# Mutating a nanobody against a Cystobacterineae DUSAM domain-containing protein

The starting design was a 115-residue nanobody (VHH) set against the helices and acidic N-terminal loop of a DUSAM domain-containing protein from Cystobacterineae. All structures and changes in binding described here were computed, not measured.

Target sequence, possibly a single domain of the protein: MADELEWEPVRALARRVREGERLTLTAEVREMLERTAPEVGIGKADAAAALATAEKAEALLLECARRIKEGSDRIVDALYRAKRHRKAGDFDSARQEMREVLAIEVVPLYREIAEGQLEDMAEEP

Starting nanobody: QLQLVESGGGLVQAGGSMRLSCAASRNIDLLTMGWHRQAPGKQRELVAKIRVRKPTYADSVKGRFTISRDNTKNTVYLQMNSLKVEDTAVYYCAAHHIFTKEEYWGQGTQVTVSS

The predicted pose of the binder on its target:
């Protein structure tokens, strides 16, 4: 249970803000952003500074949502390409797909997936 | 649609060992895989789960059970050692998608531990 990531509240609030709603920095929103920021690779000090104003908190919210969306698209696409490479017997290209994710990915969950793929492929030709 | 099929259950003496397998009909890379069990007259409970490569165990089985996965075979395992009569239950393979949280369940396999 403690290991489960719950990002739908961040996604939902970000959608409302992108549709024109001003962010109200309630205690609930503050707690959500404090919890989510490290989950997407944003340090505690940076998160705390962003929560100093509603404007900065809104930017933090949108950055969290961006990292979640872009990171999931990135790892899903990379897994697809790596699978095709492995099926063709090209294990070097499959490993390279994962290395390219790790070169830019900051979200810990997405990094764990890529690292696990590399570990699984370490014994392949 | 993901199908999960358990195997390896049966009768074993207390103190013995047993290995359960769960074969998935599709790729499991983005799934948290796990095992639940339901003893007669009790609610179904989590036994073990594995997200990517990180296992989590119920307190009642720590040190005795080991979950593992082989993504190349779309298979997850539960190695059960030092079995006790109270481990008797139907064991279910379960999975949920890491991103969408969609859940999938197998039909279960009976494990009976005799004294």
């Amino acid at each position: 249970m403690a290991d489960e990531l719950e990002w739908e509240p961040v996604r939902a609030l970000a959608r409302r803000v992108r549709e024109g709603e001003r962010l109200t920095l309630t205690a609930e929103v503050r707690e959500m952003l404090e919890r989510t920021a490290p989950e997407v690779g944003i340090g505690k000090a940076d998160a705390a500074a962003a929560l100093a104003t509603a404007e900065k908190a809104e930017a933090l919210l949108l950055e969290c949502a961006r990292r979640i969306k872009e990171g999931s698209d990135r790892i899903v696409d990379a897994l697809y390409r790596a699978k095709r490479h492995r099926k063709a017997g090209d294990f070097d290209s499959a490993r390279q797909e994962m290395r390219e994710v790790l070169a830019i990915e900051v979200v810990p969950l997405y990094r764990e997936i890529a690292e696990g793929q590399l570990e699984d492929m370490a014994e392949e030709p | 649609q993901l199908q999960l099929v358990e195997s390896g259950g049966g009768l074993v003496q207390a103190g013995g060992s047993m290995r359960l397998s769960c074969a998935a009909s599709r790729n499991i890379d983005l799934l948290t895989m796990g095992w639940h069990r339901q003893a007669p007259g009790k609610q179904r409970e989590l036994v073990a789960k594995i997200r990517v490569r990180k296992p989590t165990y119920a307190d009642s089985v720590k040190g005795r059970f080991t979950i593992s996965r082989d993504n190349t075979k779309n298979t997850v395992y539960l190695q059960m050692n030092s079995l006790k009569v109270e481990d008797t239950a139907v064991y279910y393979c379960a999975a949920h998608h890491i991103f969408t949280k969609e859940e999938y369940w197998g039909q279960g396999t009976q494990v009976t531990v005799s004294s």

Numbering is sequential along each chain and follows no antibody scheme. In the binder's CDR1, D29 hydrogen-bonded to target Q117, and L30 lay against target L79 and I113. In CDR2, K49, R51 and K54 formed salt bridges with target E4, E112 and D3, respectively. Binder V52 rested on target E112 and I113, while binder R53 paired with target E119 and D120. In CDR3, H96 and K101 engaged target E4, I98 met target L109, and F99 covered a mostly nonpolar helical patch.

## Step 1: V52M+K54H

V52M+K54H was predicted to weaken binding greatly, leaving no reliable pose. Methionine may have been too long for valine's place against target E112 and I113, and mostly neutral histidine would poorly replace lysine opposite target D3. Either mutation could have been responsible. The starting sequence remained the working design.

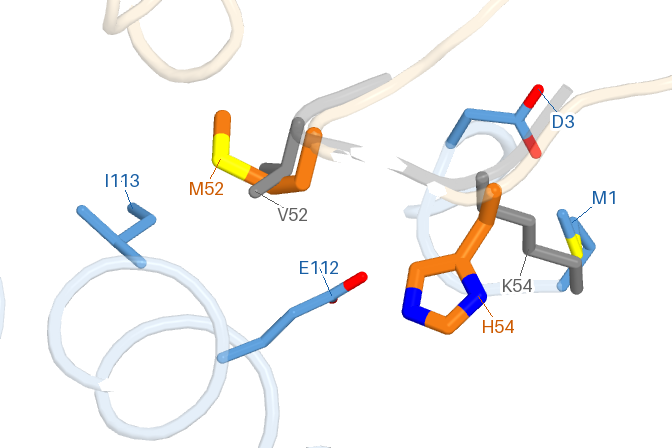
V52M+K54H beside target M1, D3, E112 and I113, with old side chains in gray, new ones in orange and target residues in blue. Throughout, dashed lines are the polar contacts of just the one model drawn; the text counts only contacts that most of the models share.

## Step 2: R53T+K54R

The calculation disfavored R53T+K54R. Binder R53 had stretched over target G116 to form salt bridges with E119 and D120, whereas threonine only grazed that helix. Position 54 exchanged its salt bridge with target D3 for a backbone hydrogen bond to E112. The lost charge pairing was a plausible cause.

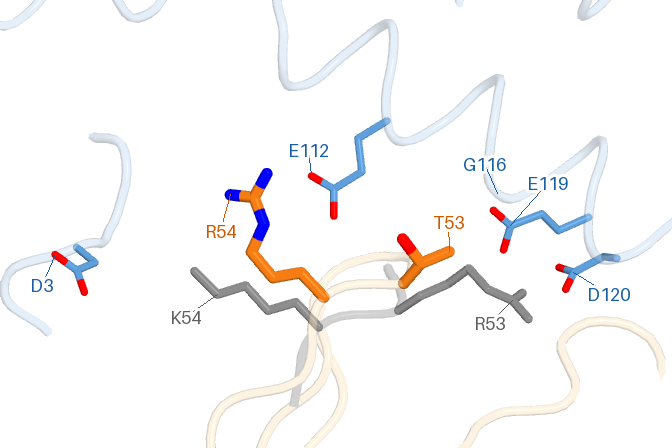
R53T+K54R with target D3, E112, G116, E119 and D120.

## Step 3: K49Y

K49Y left predicted binding about the same and was not kept. Tyrosine gave up the salt bridge with target E4 and leaned on A2. Binder R51 lost its bonds to target D3 and E112, while binder K101 gained a salt bridge with D3. Position 49 apparently did not require a positive charge.

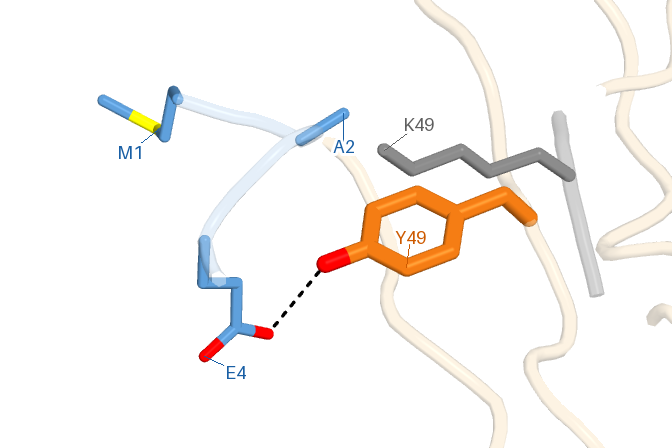
K49Y near target M1, A2 and E4.

## Step 4: R51L+R53E

With R51L+R53E, the nanobody was predicted to bind far more weakly, and its placement became uncertain. Leucine could not reproduce arginine's salt bridge with target E112 or its hydrogen bond to the D3 backbone. Glutamate at 53 would face target E119 and D120, probably turning attraction into repulsion.

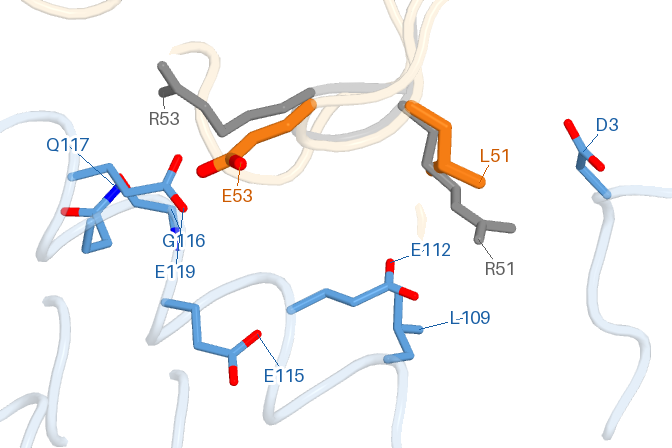
R51L+R53E laid onto the earlier design's pose, with target residues including D3, E112, G116 and E119.

## Step 5: K49D

K49D was predicted to weaken binding. Aspartate traded the salt bridge with target E4 for contact with A2, and binder T56 settled against target M1. Tyrosine had made the same trade without evident cost, so the likelier problem was a negative charge beside the target's acidic loop.

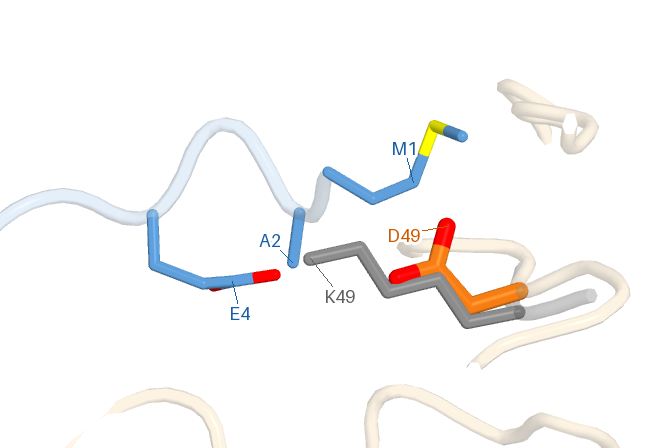
K49D near target M1, A2 and E4.

## Step 6: D29K

The D29K variant was predicted to bind more weakly. Aspartate had hydrogen-bonded to target Q117, but lysine came close to the positively charged target R86. The pose shifted, and binder L30, R51 and R53 lost contacts with target I113, D3 and E119, respectively. Repulsion probably contributed, since this edge of the site was not uniformly acidic.

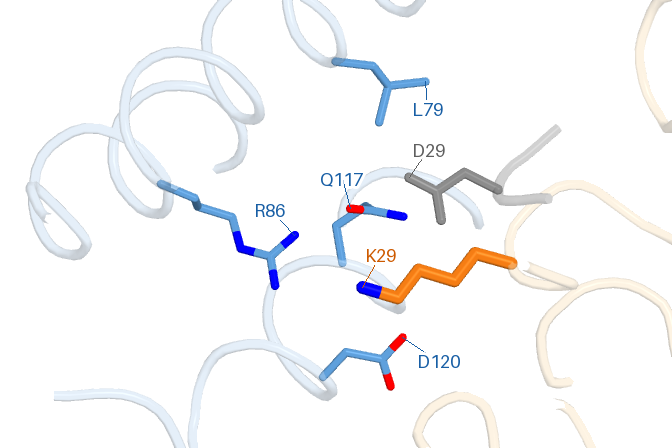
D29K with target L79, R86, Q117 and D120.

## Step 7: L30Y

L30Y was strongly disfavored by the calculation, which found no dependable arrangement of the complex. Leucine had nestled against target L79 and I113. A rigid ring with a polar tip may have been too large for that nonpolar spot.

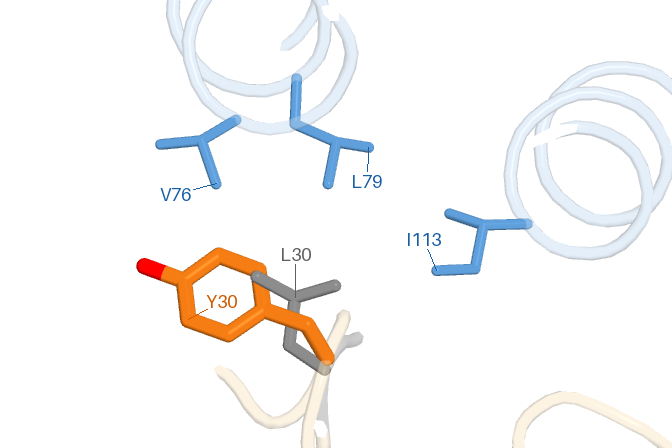
L30Y beside target V76, L79 and I113.

## Step 8: R51K+V52M

Predicted binding was much weaker with R51K+V52M, and no trustworthy pose emerged. Lysine kept the charge but lacked the branched tip with which arginine can bond several partners, here target D3 and E112. Methionine again replaced the compact valine beside target I113. Both variants containing V52M fared very poorly, which cast suspicion on it without isolating it.

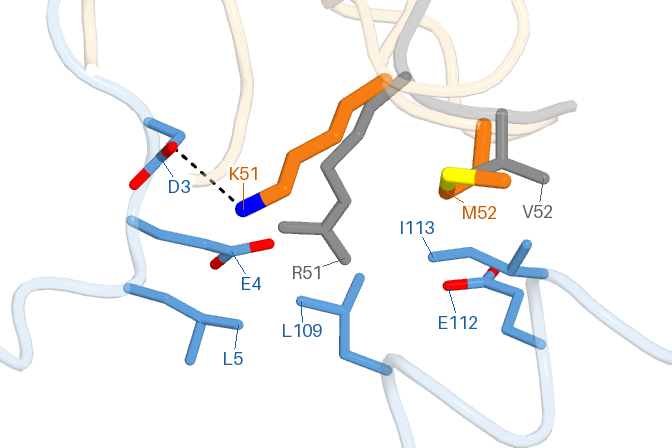
R51K+V52M with target D3, E4, L5, L109, E112 and I113.

## Step 9: K101E

K101E was predicted to weaken binding. Lysine had formed a salt bridge with target E4 and a hydrogen bond to the L5 backbone, whereas glutamate merely brushed L5. Binder R51 also lost its bridge to target E112, and binder I98 came away from target L109. As at position 49, an acid seemed poorly suited to the acidic loop.

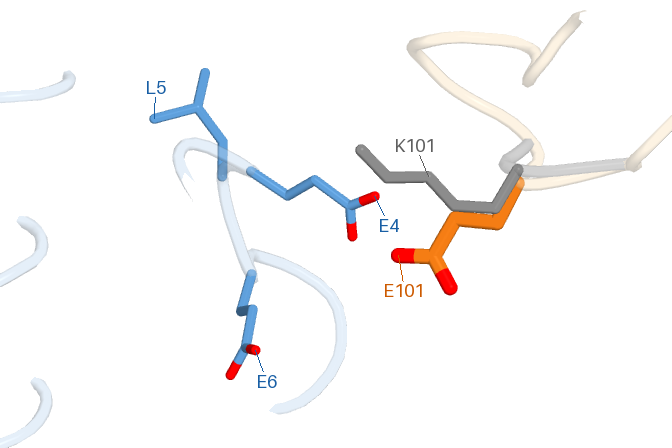
K101E next to target E4, L5 and E6.

## Step 10: H96K+F99L

H96K+F99L was predicted to strengthen binding and became the working design. Lysine lost histidine's hydrogen bond to target E4 and found no lasting partner. Phenylalanine had covered target S72, I75, V76, Y110 and I113, of which leucine retained only Y110. These reduced contacts did not explain the gain, and this step could not separate the two mutations.

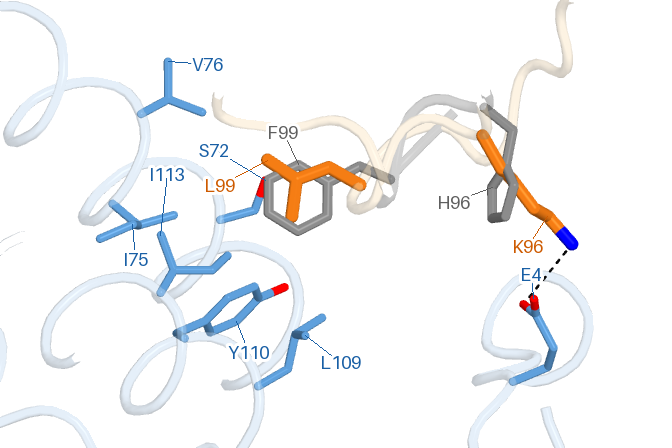
H96K+F99L with target residues including E4, S72, I75, V76, Y110 and I113.

## Step 11: R53K

The calculation favored R53K, which joined the working design. Lysine still lay along target G116 and E119 and paired with D120, although the salt bridge to E119 disappeared. Its smaller charged tip may have fitted the helix more comfortably, but the contacts gave no clear reason.

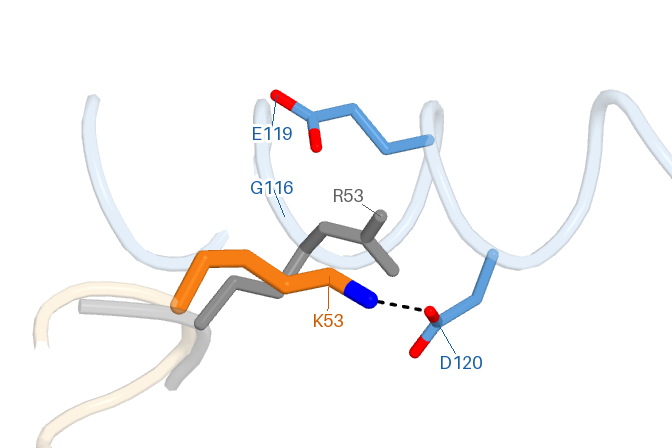
R53K against target G116, E119 and D120.

## Step 12: L30I+K101M

The L30I+K101M variant was predicted to bind more weakly than the working design. Isoleucine, which branches nearer the backbone than leucine, scarcely reached target L79 and I113. Methionine rested on target L5 but lost the hydrogen bond to its backbone. A new bond between binder N71 and target D120 apparently did not compensate.

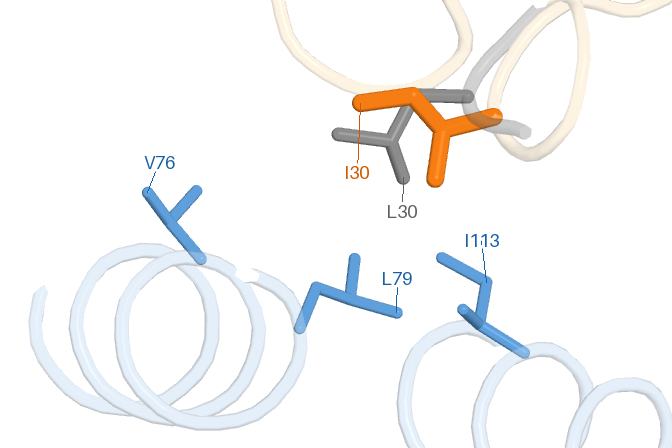
L30I beside target V76, L79 and I113.

## Step 13: K96H+K101N

K96H+K101N made little difference to predicted binding and was not adopted. The restored histidine sat against target E4, which lysine had only skimmed. Asparagine lost the hydrogen bond to target L5 and made glancing contact with L5 and E6. The two effects may have been small or may have cancelled.

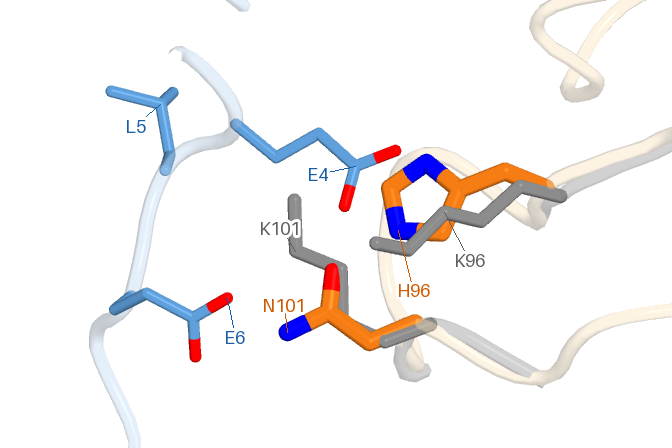
K96H+K101N with target E4, L5 and E6.

## Step 14: K53R+K101G

K53R+K101G was disfavored by the calculation. Arginine recovered its salt bridge with target E119, while glycine lost the bond to target L5 and made no persistent contact. Undoing the favorable R53K could have accounted for the decline, so glycine's share was unclear.

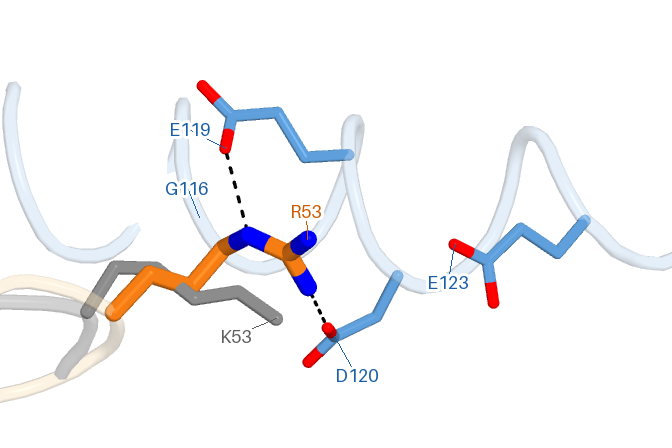
K53R with target G116, E119, D120 and E123.

## Step 15: D29P+K96E

D29P+K96E was predicted to weaken binding. Proline removed the hydrogen bond to target Q117, and neither new residue held on to the target, although binder N71 bonded to target D120. A constrained CDR1 or repulsion between binder E96 and target E4 could have contributed.

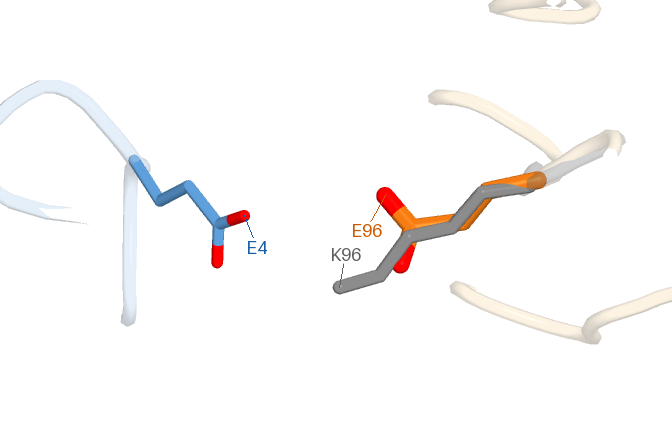
K96E and target E4.

## Step 16: K101N

On its own, K101N left predicted binding essentially unchanged, and the working design kept lysine. Asparagine made the same hydrogen bond to the backbone of target L5. Binder K101 no longer had its original salt bridge with target E4, which may explain why a neutral polar residue served equally well.

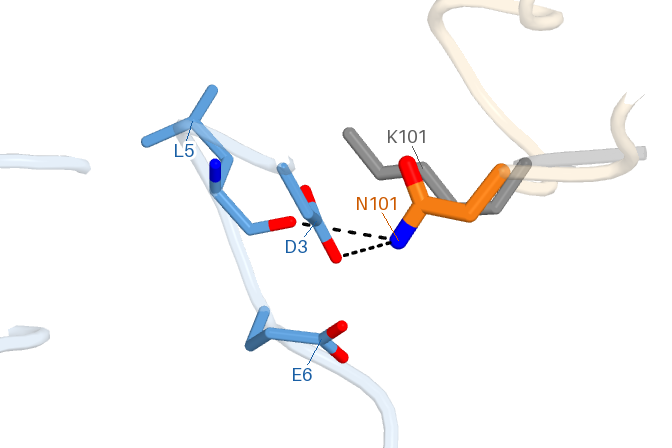
K101N near target D3, L5 and E6.

## Step 17: D29N+T56K

Weaker binding was predicted for D29N+T56K. Asparagine lost the hydrogen bond to target Q117, staying at the fringe of Q117 and D120. Position 56 swapped a faint contact with target D3 for one with M1. New contacts from binder L46 to target M1 and binder N71 to target D120 did not rescue the variant. Every variant lacking D29 had been disfavored, although only D29K isolated that position.

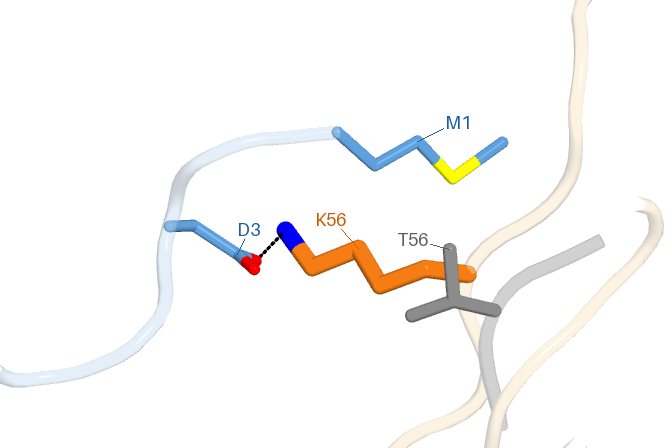
T56K with target M1 and D3.

## Step 18: L30T+R51W

The calculation heavily disfavored L30T+R51W. Threonine hardly reached target L79 and I113. Tryptophan spread across target M1, A2, L109 and I113, but replaced the E112 salt bridge with a hydrogen bond. Binder L99 moved from target Y110 to W7, and binder T32 met target D3. The added surface seemingly could not make up for the lost leucine packing and charge pairing.

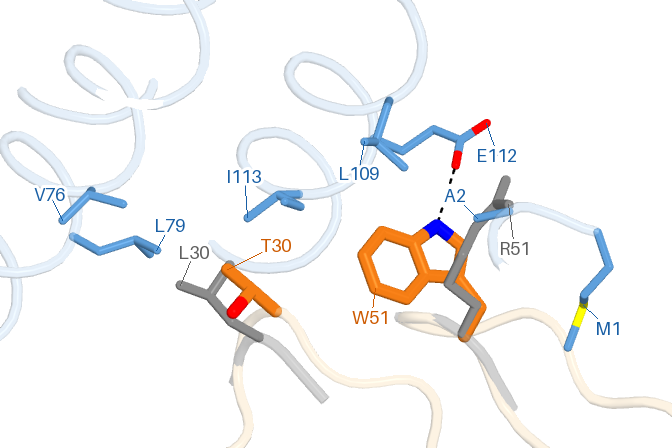
L30T+R51W with target M1, A2, V76, L79, L109, E112 and I113.

## Step 19: I98L+K101N

With I98L+K101N, the nanobody was predicted to bind more tightly, and both mutations were kept. Position 98 moved from target L109 to I113, and binder R51 also left L109. Asparagine retained the hydrogen bond to the backbone of target L5 and added one to E6. Because K101N alone had been neutral, the gain probably depended on I98L, through its own fit or in cooperation with N101.

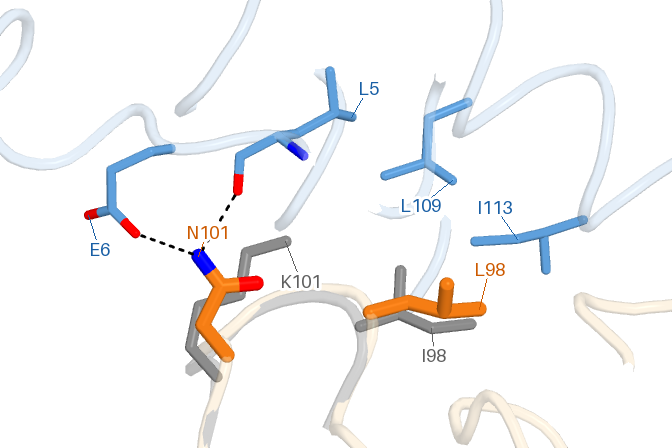
I98L+K101N with target L5, E6, L109 and I113.

## The final design

The best design overall carried R53K+H96K+I98L+F99L+K101N. It was predicted to bind far more tightly than the start, and its interface was modelled with confidence.

Final nanobody: QLQLVESGGGLVQAGGSMRLSCAASRNIDLLTMGWHRQAPGKQRELVAKIRVKKPTYADSVKGRFTISRDNTKNTVYLQMNSLKVEDTAVYYCAAKHLLTNEEYWGQGTQVTVSS

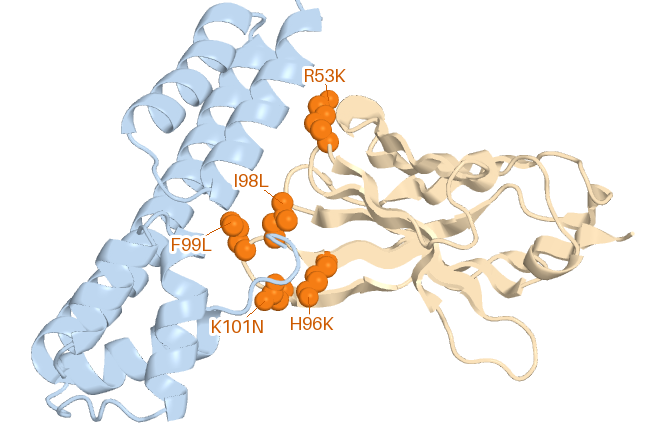
The whole final complex, with the target in pale blue, the binder in pale orange and side chains that differ from the start as orange spheres.

## What this target wants from a binder

The predictions favored modestly sized aliphatic side chains on the target's helices: binder L30 against L79 and I113, V52 against E112 and I113, L98 against I113, and L99 against Y110. Shape appeared to matter more than the breadth of contact.

Around that core, they favored positive charges facing the target's acids, with binder R51 paired to D3 and E112, and lysine in preference to arginine at 53, paired to D120. Binder K49 ended up bridged to target D3, though tyrosine had been tolerated there. At 101, either lysine or asparagine could supply a hydrogen bond to the target's L5 backbone. Aspartate remained the preferred residue at 29, although its bond to target Q117 was not among the final contacts.

The calculations argued against acids at binder positions 49 and 101, lysine at 29 near target R86, and tyrosine at 30. Variants that replaced R51, lengthened V52 or removed the positive charge at 53 were also predicted to bind more weakly, though that evidence came only from paired mutations.